The target was a DUF411 domain-containing protein from Rhizobiaceae.

Target sequence: MKRRAFFCFAIGAALTPRAAAANEPEMVVHKDPYCGCCEAWASAFADAGFAVDVRDEKDMEAVKKGLKVPPTLQGCHTATVEGYFLEGHVPLDTAFRLLKEKPALAGLAVAGMPKGSLGMGTDPGASYDVMAIPKNGGLPYVYASVRPT

Starting minibinder sequence: GYLEERLEELHKLDRRLFKIRYKYEYARRVDPREFREFERLLREFDELFEEIVERAREEEYDDPKFLKYLSYAEQYGDVFRDALEQLREKIRRQ

Here is the predicted structure of the unmutated complex.
Amino acid sequence: MKRRAFFCFAIGAALTPRAAAANEPEMVVHKDPYCGCCEAWASAFADAGFAVDVRDEKDMEAVKKGLKVPPTLQGCHTATVEGYFLEGHVPLDTAFRLLKEKPALAGLAVAGMPKGSLGMGTDPGASYDVMAIPKNGGLPYVYASVRPT
Amino acid sequence: GYLEERLEELHKLDRRLFKIRYKYEYARRVDPREFREFERLLREFDELFEEIVERAREEEYDDPKFLKYLSYAEQYGDVFRDALEQLREKIRRQ
């Protein structure tokens, strides 16, 4: 197995969770135990190259409060990645934009569970906003909009 | 309790339904056996959901966390019915 010696060599170094390689963004997803769409959302990010750690939480309100997620913008799950929160069904492309630009935000939010949002099926008629939450207590504002095609 | 156990079973169904939907979200072709499995799972999901709603109504069970999870499941039903139509259309085209 000489060509697979890299695999055998990695056994000792890969005893870290397979959720992370050096360049993969690490993401923690906090969800209610019975949230199937939260799991679907997390799977999409894992497939897109994020190192995803999914955690069932008995007290999601404590998580959201600790991260200062605005009550009016809350979704079914809360993720953290590179010092940002992603609340609810934030799209992949919007999350990639956030992590590339690294703006002075606390996070992004999609309120509720909009039909057609990531993890909630496909809907050409989907219409919802991705809200930005400023780091310094400013008012949330529209970061991106998903509109019918 | 009984309702929590049934809700756990409902979640096992929604997890499988989401997995099949996700696998075929961007696929051009759908395995007819997985389409039939999706149809079967959705019927089971709908039947179990109705059972849970009826039993909770009979018992006047109003635990806020339970009602929240039941609301999730109701919204999933719409997603799954749309997904079924999308998969059916793909099957018809192949």

All structures and effects on binding were predicted computationally, and none was measured.

## Round 1: position 75

The mutation p.Gln75Lys, in binder helix 3, left predicted binding essentially unchanged. Glutamine and lysine both lay against target Met113, probably through their methylene groups, and the added charge found no partner. The starting design remained the current lead.

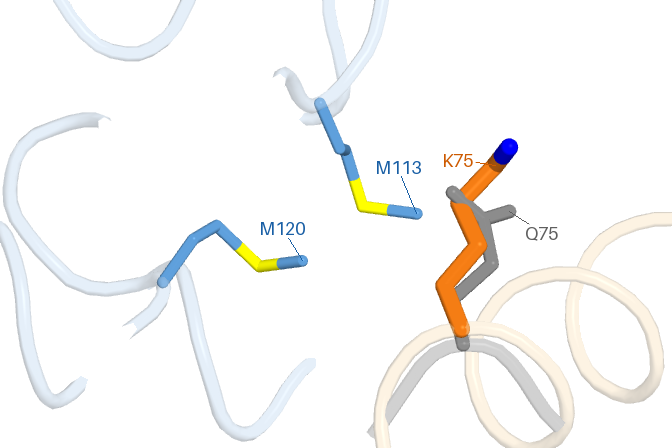
Binder p.Gln75Lys, with the old side chain in gray, the new one in orange, and target Met113 and Met120 in blue. Throughout, dashed lines are the polar contacts of just the one model drawn; the text goes by what most predictions agree on, which may be fewer bonds.

## Round 2: position 72

In the same helix, p.Tyr72Trp was computed to be favorable. Tyrosine had hydrogen-bonded to target Asp32 and contacted target Cys76 and Met113. Tryptophan gave up the hydrogen bond but rested against all of these residues and target Cys35, while binder Tyr76 gained contact with target Met120. Broad coverage by the indole ring apparently outweighed the polar bond. The mutation was carried forward.

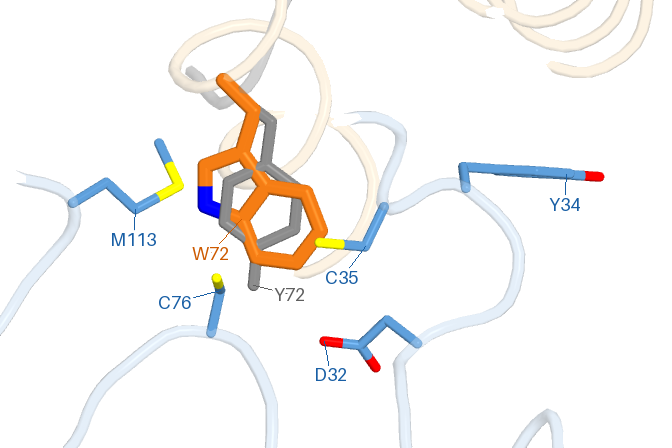
Binder p.Tyr72Trp with target Asp32, Tyr34, Cys35, Cys76 and Met113.

## Round 3: positions 22 and 69

With p.Tyr22Asn + p.Tyr69Lys, predicted binding was greatly reduced. In the current lead, Tyr22 of helix 1 hydrogen-bonded to target Asp47, and Tyr69 of helix 3 lay against target Asp32 and Tyr34. The variant could not be placed reliably on the target, so its contacts were unknown. Loss of aromatic surface from either helix was a plausible cause, and the pair was dropped.

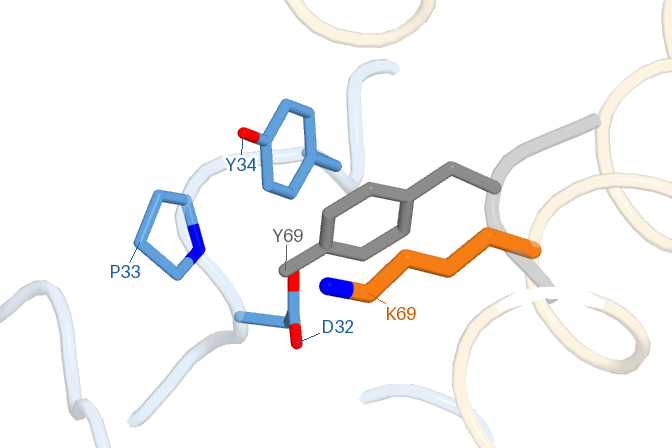
Binder p.Tyr69Lys with target Asp32, Pro33 and Tyr34.

## Round 4: positions 15 and 76

The pair p.Arg15Lys + p.Tyr76Gln was computed to be unfavorable and was not kept. In helix 1, Arg15 had formed a salt bridge with target Glu39, which the shorter lysine scarcely reached. In helix 3, glutamine stayed against target Gly36 and Cys37 but lacked the tyrosine's hydrogen bonds to their backbone and its contact with target Met120. Binder Phe18 also lost touch with Gly36 and Cys37. Either mutation could have been responsible.

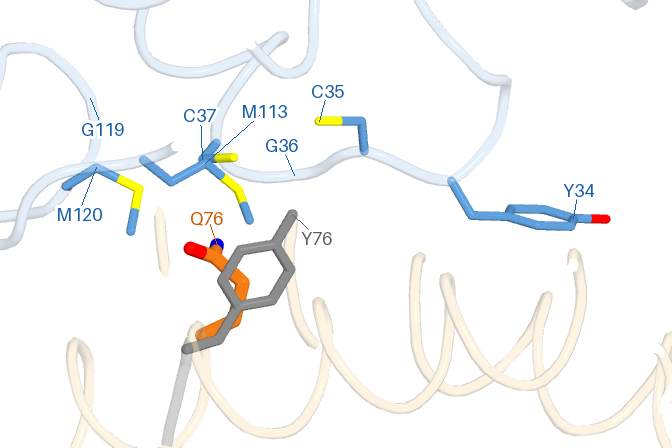
Binder p.Tyr76Gln with target Tyr34 to Cys37, Met113, Gly119 and Met120.

## Round 5: position 76

On its own, p.Tyr76Asp sharply reduced predicted binding. Aspartate only grazed target Gly36 and Cys37, forfeiting the backbone hydrogen bonds and the contact with target Met120. As with glutamine, the side chain seemed too small to replace a ring tipped with a hydroxyl, and a charge on this largely nonpolar surface may have added a desolvation cost. The current lead kept Tyr76.

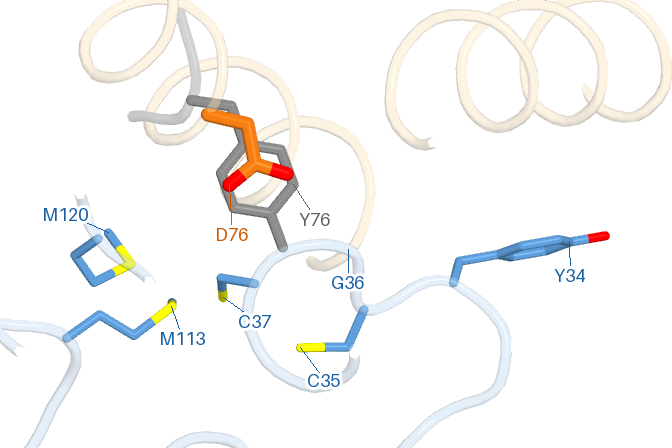
Binder p.Tyr76Asp with target Tyr34 to Cys37, Met113 and Met120.

## Round 6: position 75

Repeated in the presence of Trp72, p.Gln75Lys was again computed to be neutral. Lysine preserved the contact with target Met113, and a hydrogen bond from binder Glu8 to target Tyr34 disappeared at no evident cost. Gln75 was retained.

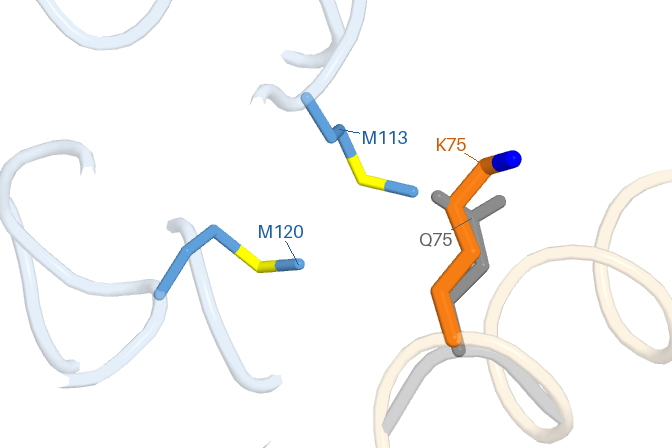
Binder p.Gln75Lys with target Met113 and Met120.

## Round 7: positions 7, 14 and 21

The helix 1 combination p.Leu7Gln + p.Asp14Glu + p.Arg21Glu improved predicted binding. Binder residue 7 had no persistent contact before or after, and residue 14 merely went from brushing target Gly36 to brushing Tyr34. Arg21 had leaned on target Gly121, whereas Glu21 only skimmed Gly121 and Thr122. Elsewhere, binder Tyr69 gained a hydrogen bond to target Asp32, and binder Tyr76 lost one to Gly36. The contacts did not explain the gain, but all three mutations entered the current lead.

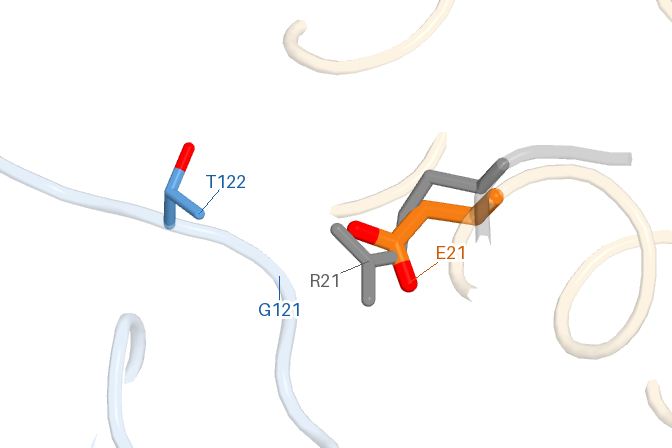
Binder p.Arg21Glu with target Gly121 and Thr122.

## Round 8: positions 69 and 91

In helix 3, p.Tyr69Phe + p.Ile91Val was computed to be favorable, and both were adopted. Lacking the hydroxyl, Phe69 no longer engaged target Asp32 but stayed against target Tyr34, suggesting that the ring was the useful part. Binder residue 91 had no lasting target contact in either form. Hydrogen bonds appeared from binder His11 to target Glu39 and from binder Lys65 to the backbone of target Lys58, while that from binder Tyr22 to target Asp47 vanished. Neither mutation could be credited alone.

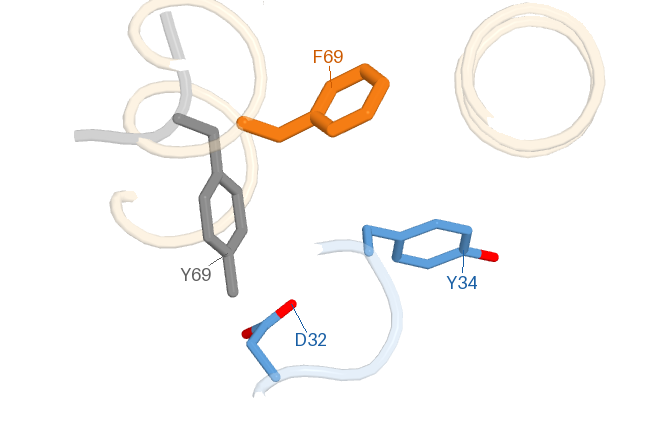
Binder p.Tyr69Phe with target Asp32 and Tyr34.

## Round 9: positions 18 and 75

After p.Phe18His + p.Gln75Leu, predicted binding was reduced. Phe18 in helix 1 had covered target Gly36, Cys37 and Ala40; the smaller, more polar histidine reached only Ala40, and binder Tyr76 lost its hydrogen bonding to the target backbone. Leu75 met target Met113 just as glutamine had. This made position 18 the likelier cause, although it was not isolated. The current lead stood.

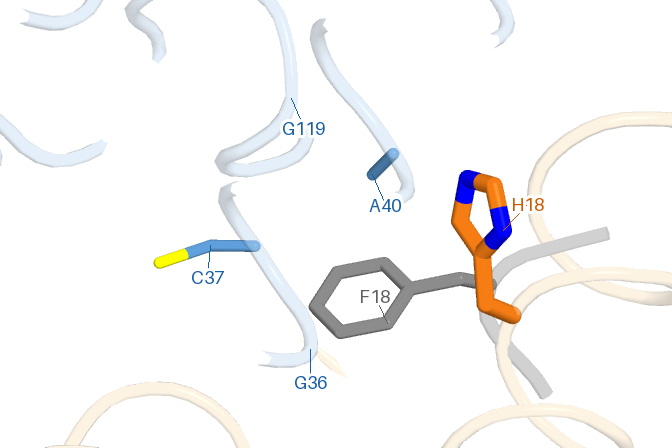
Binder p.Phe18His with target Gly36, Cys37, Ala40 and Gly119.

## Round 10: position 25

Further along helix 1, p.Glu25Ala improved predicted binding and was kept. Glutamate had rested on target Thr122, which alanine hardly reached. Binder Glu21, one helical turn away, now settled against target Gly121 and hydrogen-bonded to the backbone and side chain of Thr122. Removing a neighboring negative charge may have freed Glu21 to take this position.

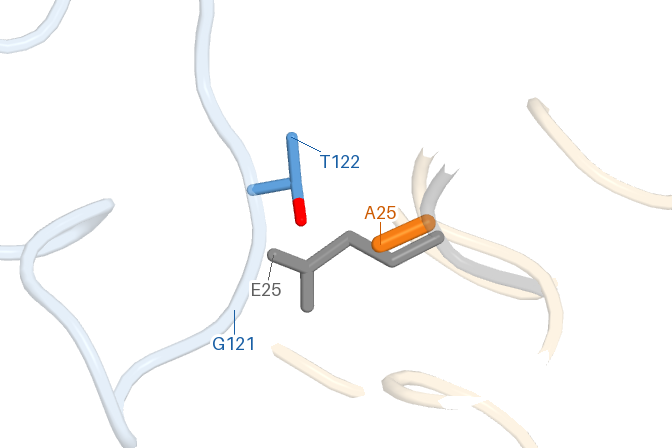
Binder p.Glu25Ala with target Gly121 and Thr122.

## Round 11: positions 11, 15 and 86

The set p.His11Gln + p.Arg15Gln + p.Gln86Glu was computed to be strongly unfavorable and was discarded. In helix 1, Gln11 still contacted target Tyr34 but lacked the histidine's hydrogen bond to target Glu39, and Gln15 replaced the salt bridge to Glu39 with a hydrogen bond. Glu86 in helix 3 bonded to target Thr122, while binder Glu21 lost its bonds there. Weaker charge pairing at Glu39 and competition for Thr122 could both have contributed.

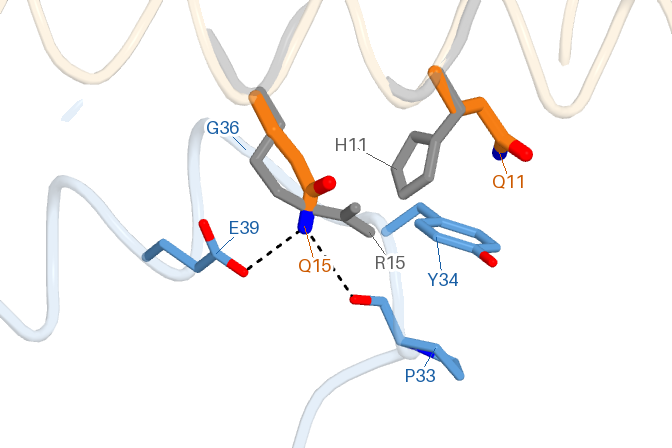
Binder p.His11Gln + p.Arg15Gln, with the old binder overlaid on the new pose, beside target Pro33, Tyr34, Gly36 and Glu39.

## Round 12: position 26

In a binder loop, p.Tyr26Trp made no appreciable difference to predicted binding. Either ring lay against target Thr122, and the larger one found no additional partner. The current lead retained tyrosine.

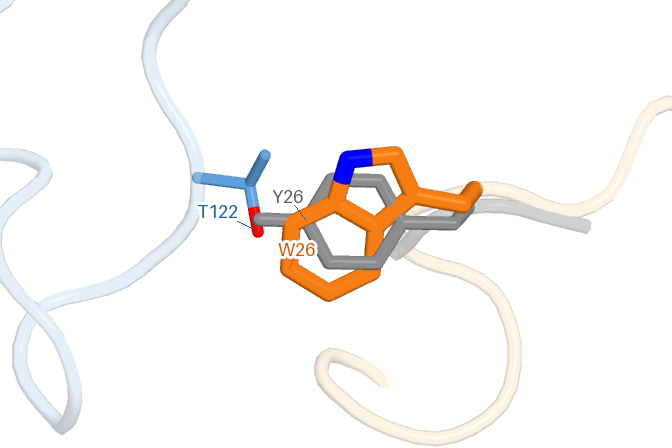
Binder p.Tyr26Trp with target Thr122.

## Round 13: position 26

With p.Tyr26Met, predicted binding was about the same as for the current lead. Methionine did not maintain the contact with target Thr122, which implied that this loop contact contributed little. The mutation was not carried forward.

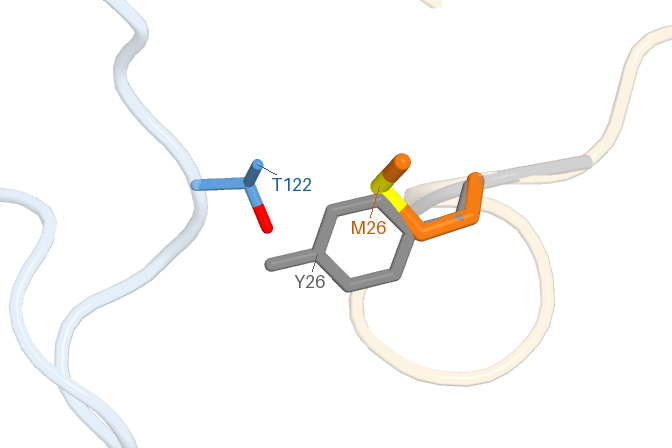
Binder p.Tyr26Met with target Thr122.

## Round 14: position 21

The helix 1 mutation p.Glu21Ala was computed to be unfavorable. Alanine lost the contact with target Gly121 and the hydrogen bonds to target Thr122, and a new bond from binder Gln86 to Thr122 evidently did not compensate. This single change supported a direct role for Glu21, which stayed in the current lead.

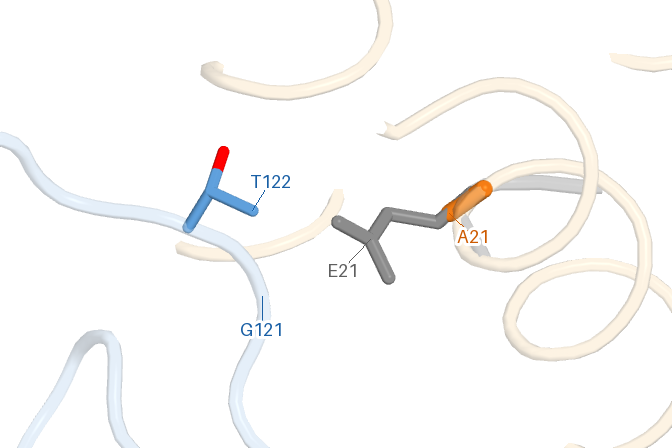
Binder p.Glu21Ala with target Gly121 and Thr122.

## Round 15: positions 8, 18 and 21

Together, p.Glu8Ser + p.Phe18Tyr + p.Glu21Asp in helix 1 greatly reduced predicted binding. Ser8 made fuller contact with target Tyr34 than glutamate had, but binder Trp72 lost target Tyr34 and Cys35. Tyr18 kept target Ala40 while leaving Gly36 and Cys37, and the shorter Asp21 made no hydrogen bonds to target Thr122. Added polarity at position 18 and lost reach at position 21 were plausible but inseparable causes. None of the mutations was kept.

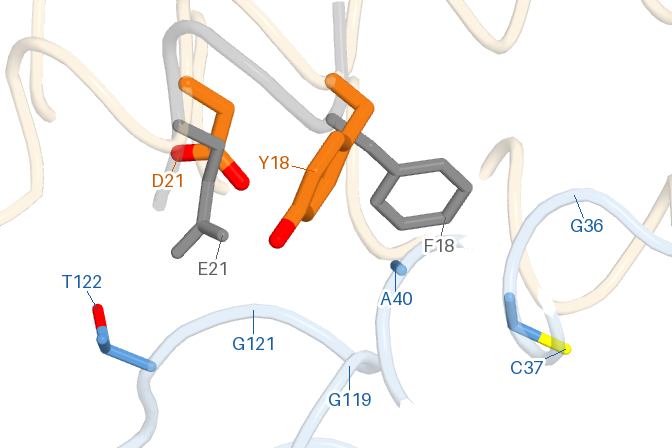
Binder p.Phe18Tyr + p.Glu21Asp with target Gly36, Cys37, Ala40, Gly119, Gly121 and Thr122.

## The resulting design

The best design was the lead from round 10, carrying p.Leu7Gln + p.Asp14Glu + p.Arg21Glu + p.Glu25Ala + p.Tyr69Phe + p.Tyr72Trp + p.Ile91Val. Its predicted binding was greatly improved over the start, and its interface was modelled with confidence.

Final sequence: GYLEERQEELHKLERRLFKIEYKYAYARRVDPREFREFERLLREFDELFEEIVERAREEEYDDPKFLKFLSWAEQYGDVFRDALEQLREKVRRQ

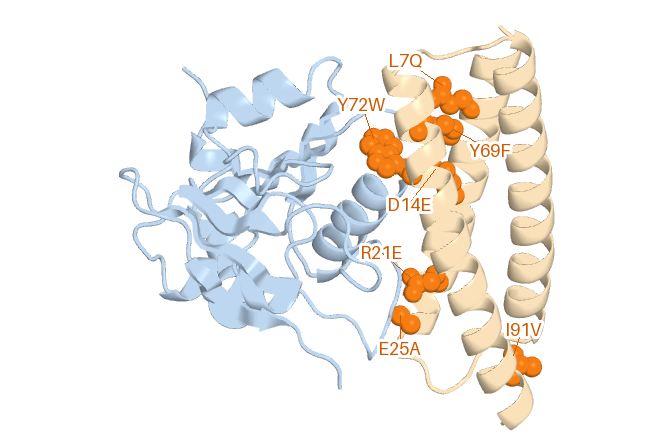
The final complex, with the target in pale blue, the binder in pale orange, and side chains that differ from the start as orange spheres.

The predictions favored an aromatic core over target Asp32 to Cys37 and the nearby Met113 and Met120. On the binder, this meant tryptophan at 72 for broad coverage and tyrosine at 76 for hydrogen bonds to the backbone of target Gly36 and Cys37. Phenylalanine appeared to suit binder positions 18 and 69, although these were changed only alongside others.

Around that core, the predictions favored polar side chains with enough reach. Binder Glu21 bonded to target Thr122 once binder position 25 was alanine, and binder His11 and Arg15 engaged target Glu39, a pairing supported only by combined mutations. Binder positions 26 and 75 were indifferent to the single changes tried.

The clearest things to avoid in the binder were aspartate at 76 and alanine at 21. Combined mutations also cautioned against glutamine at 76, more polar rings at 18, a shorter acid at 21, replacing Arg15, and removing the rings at 22 and 69 together.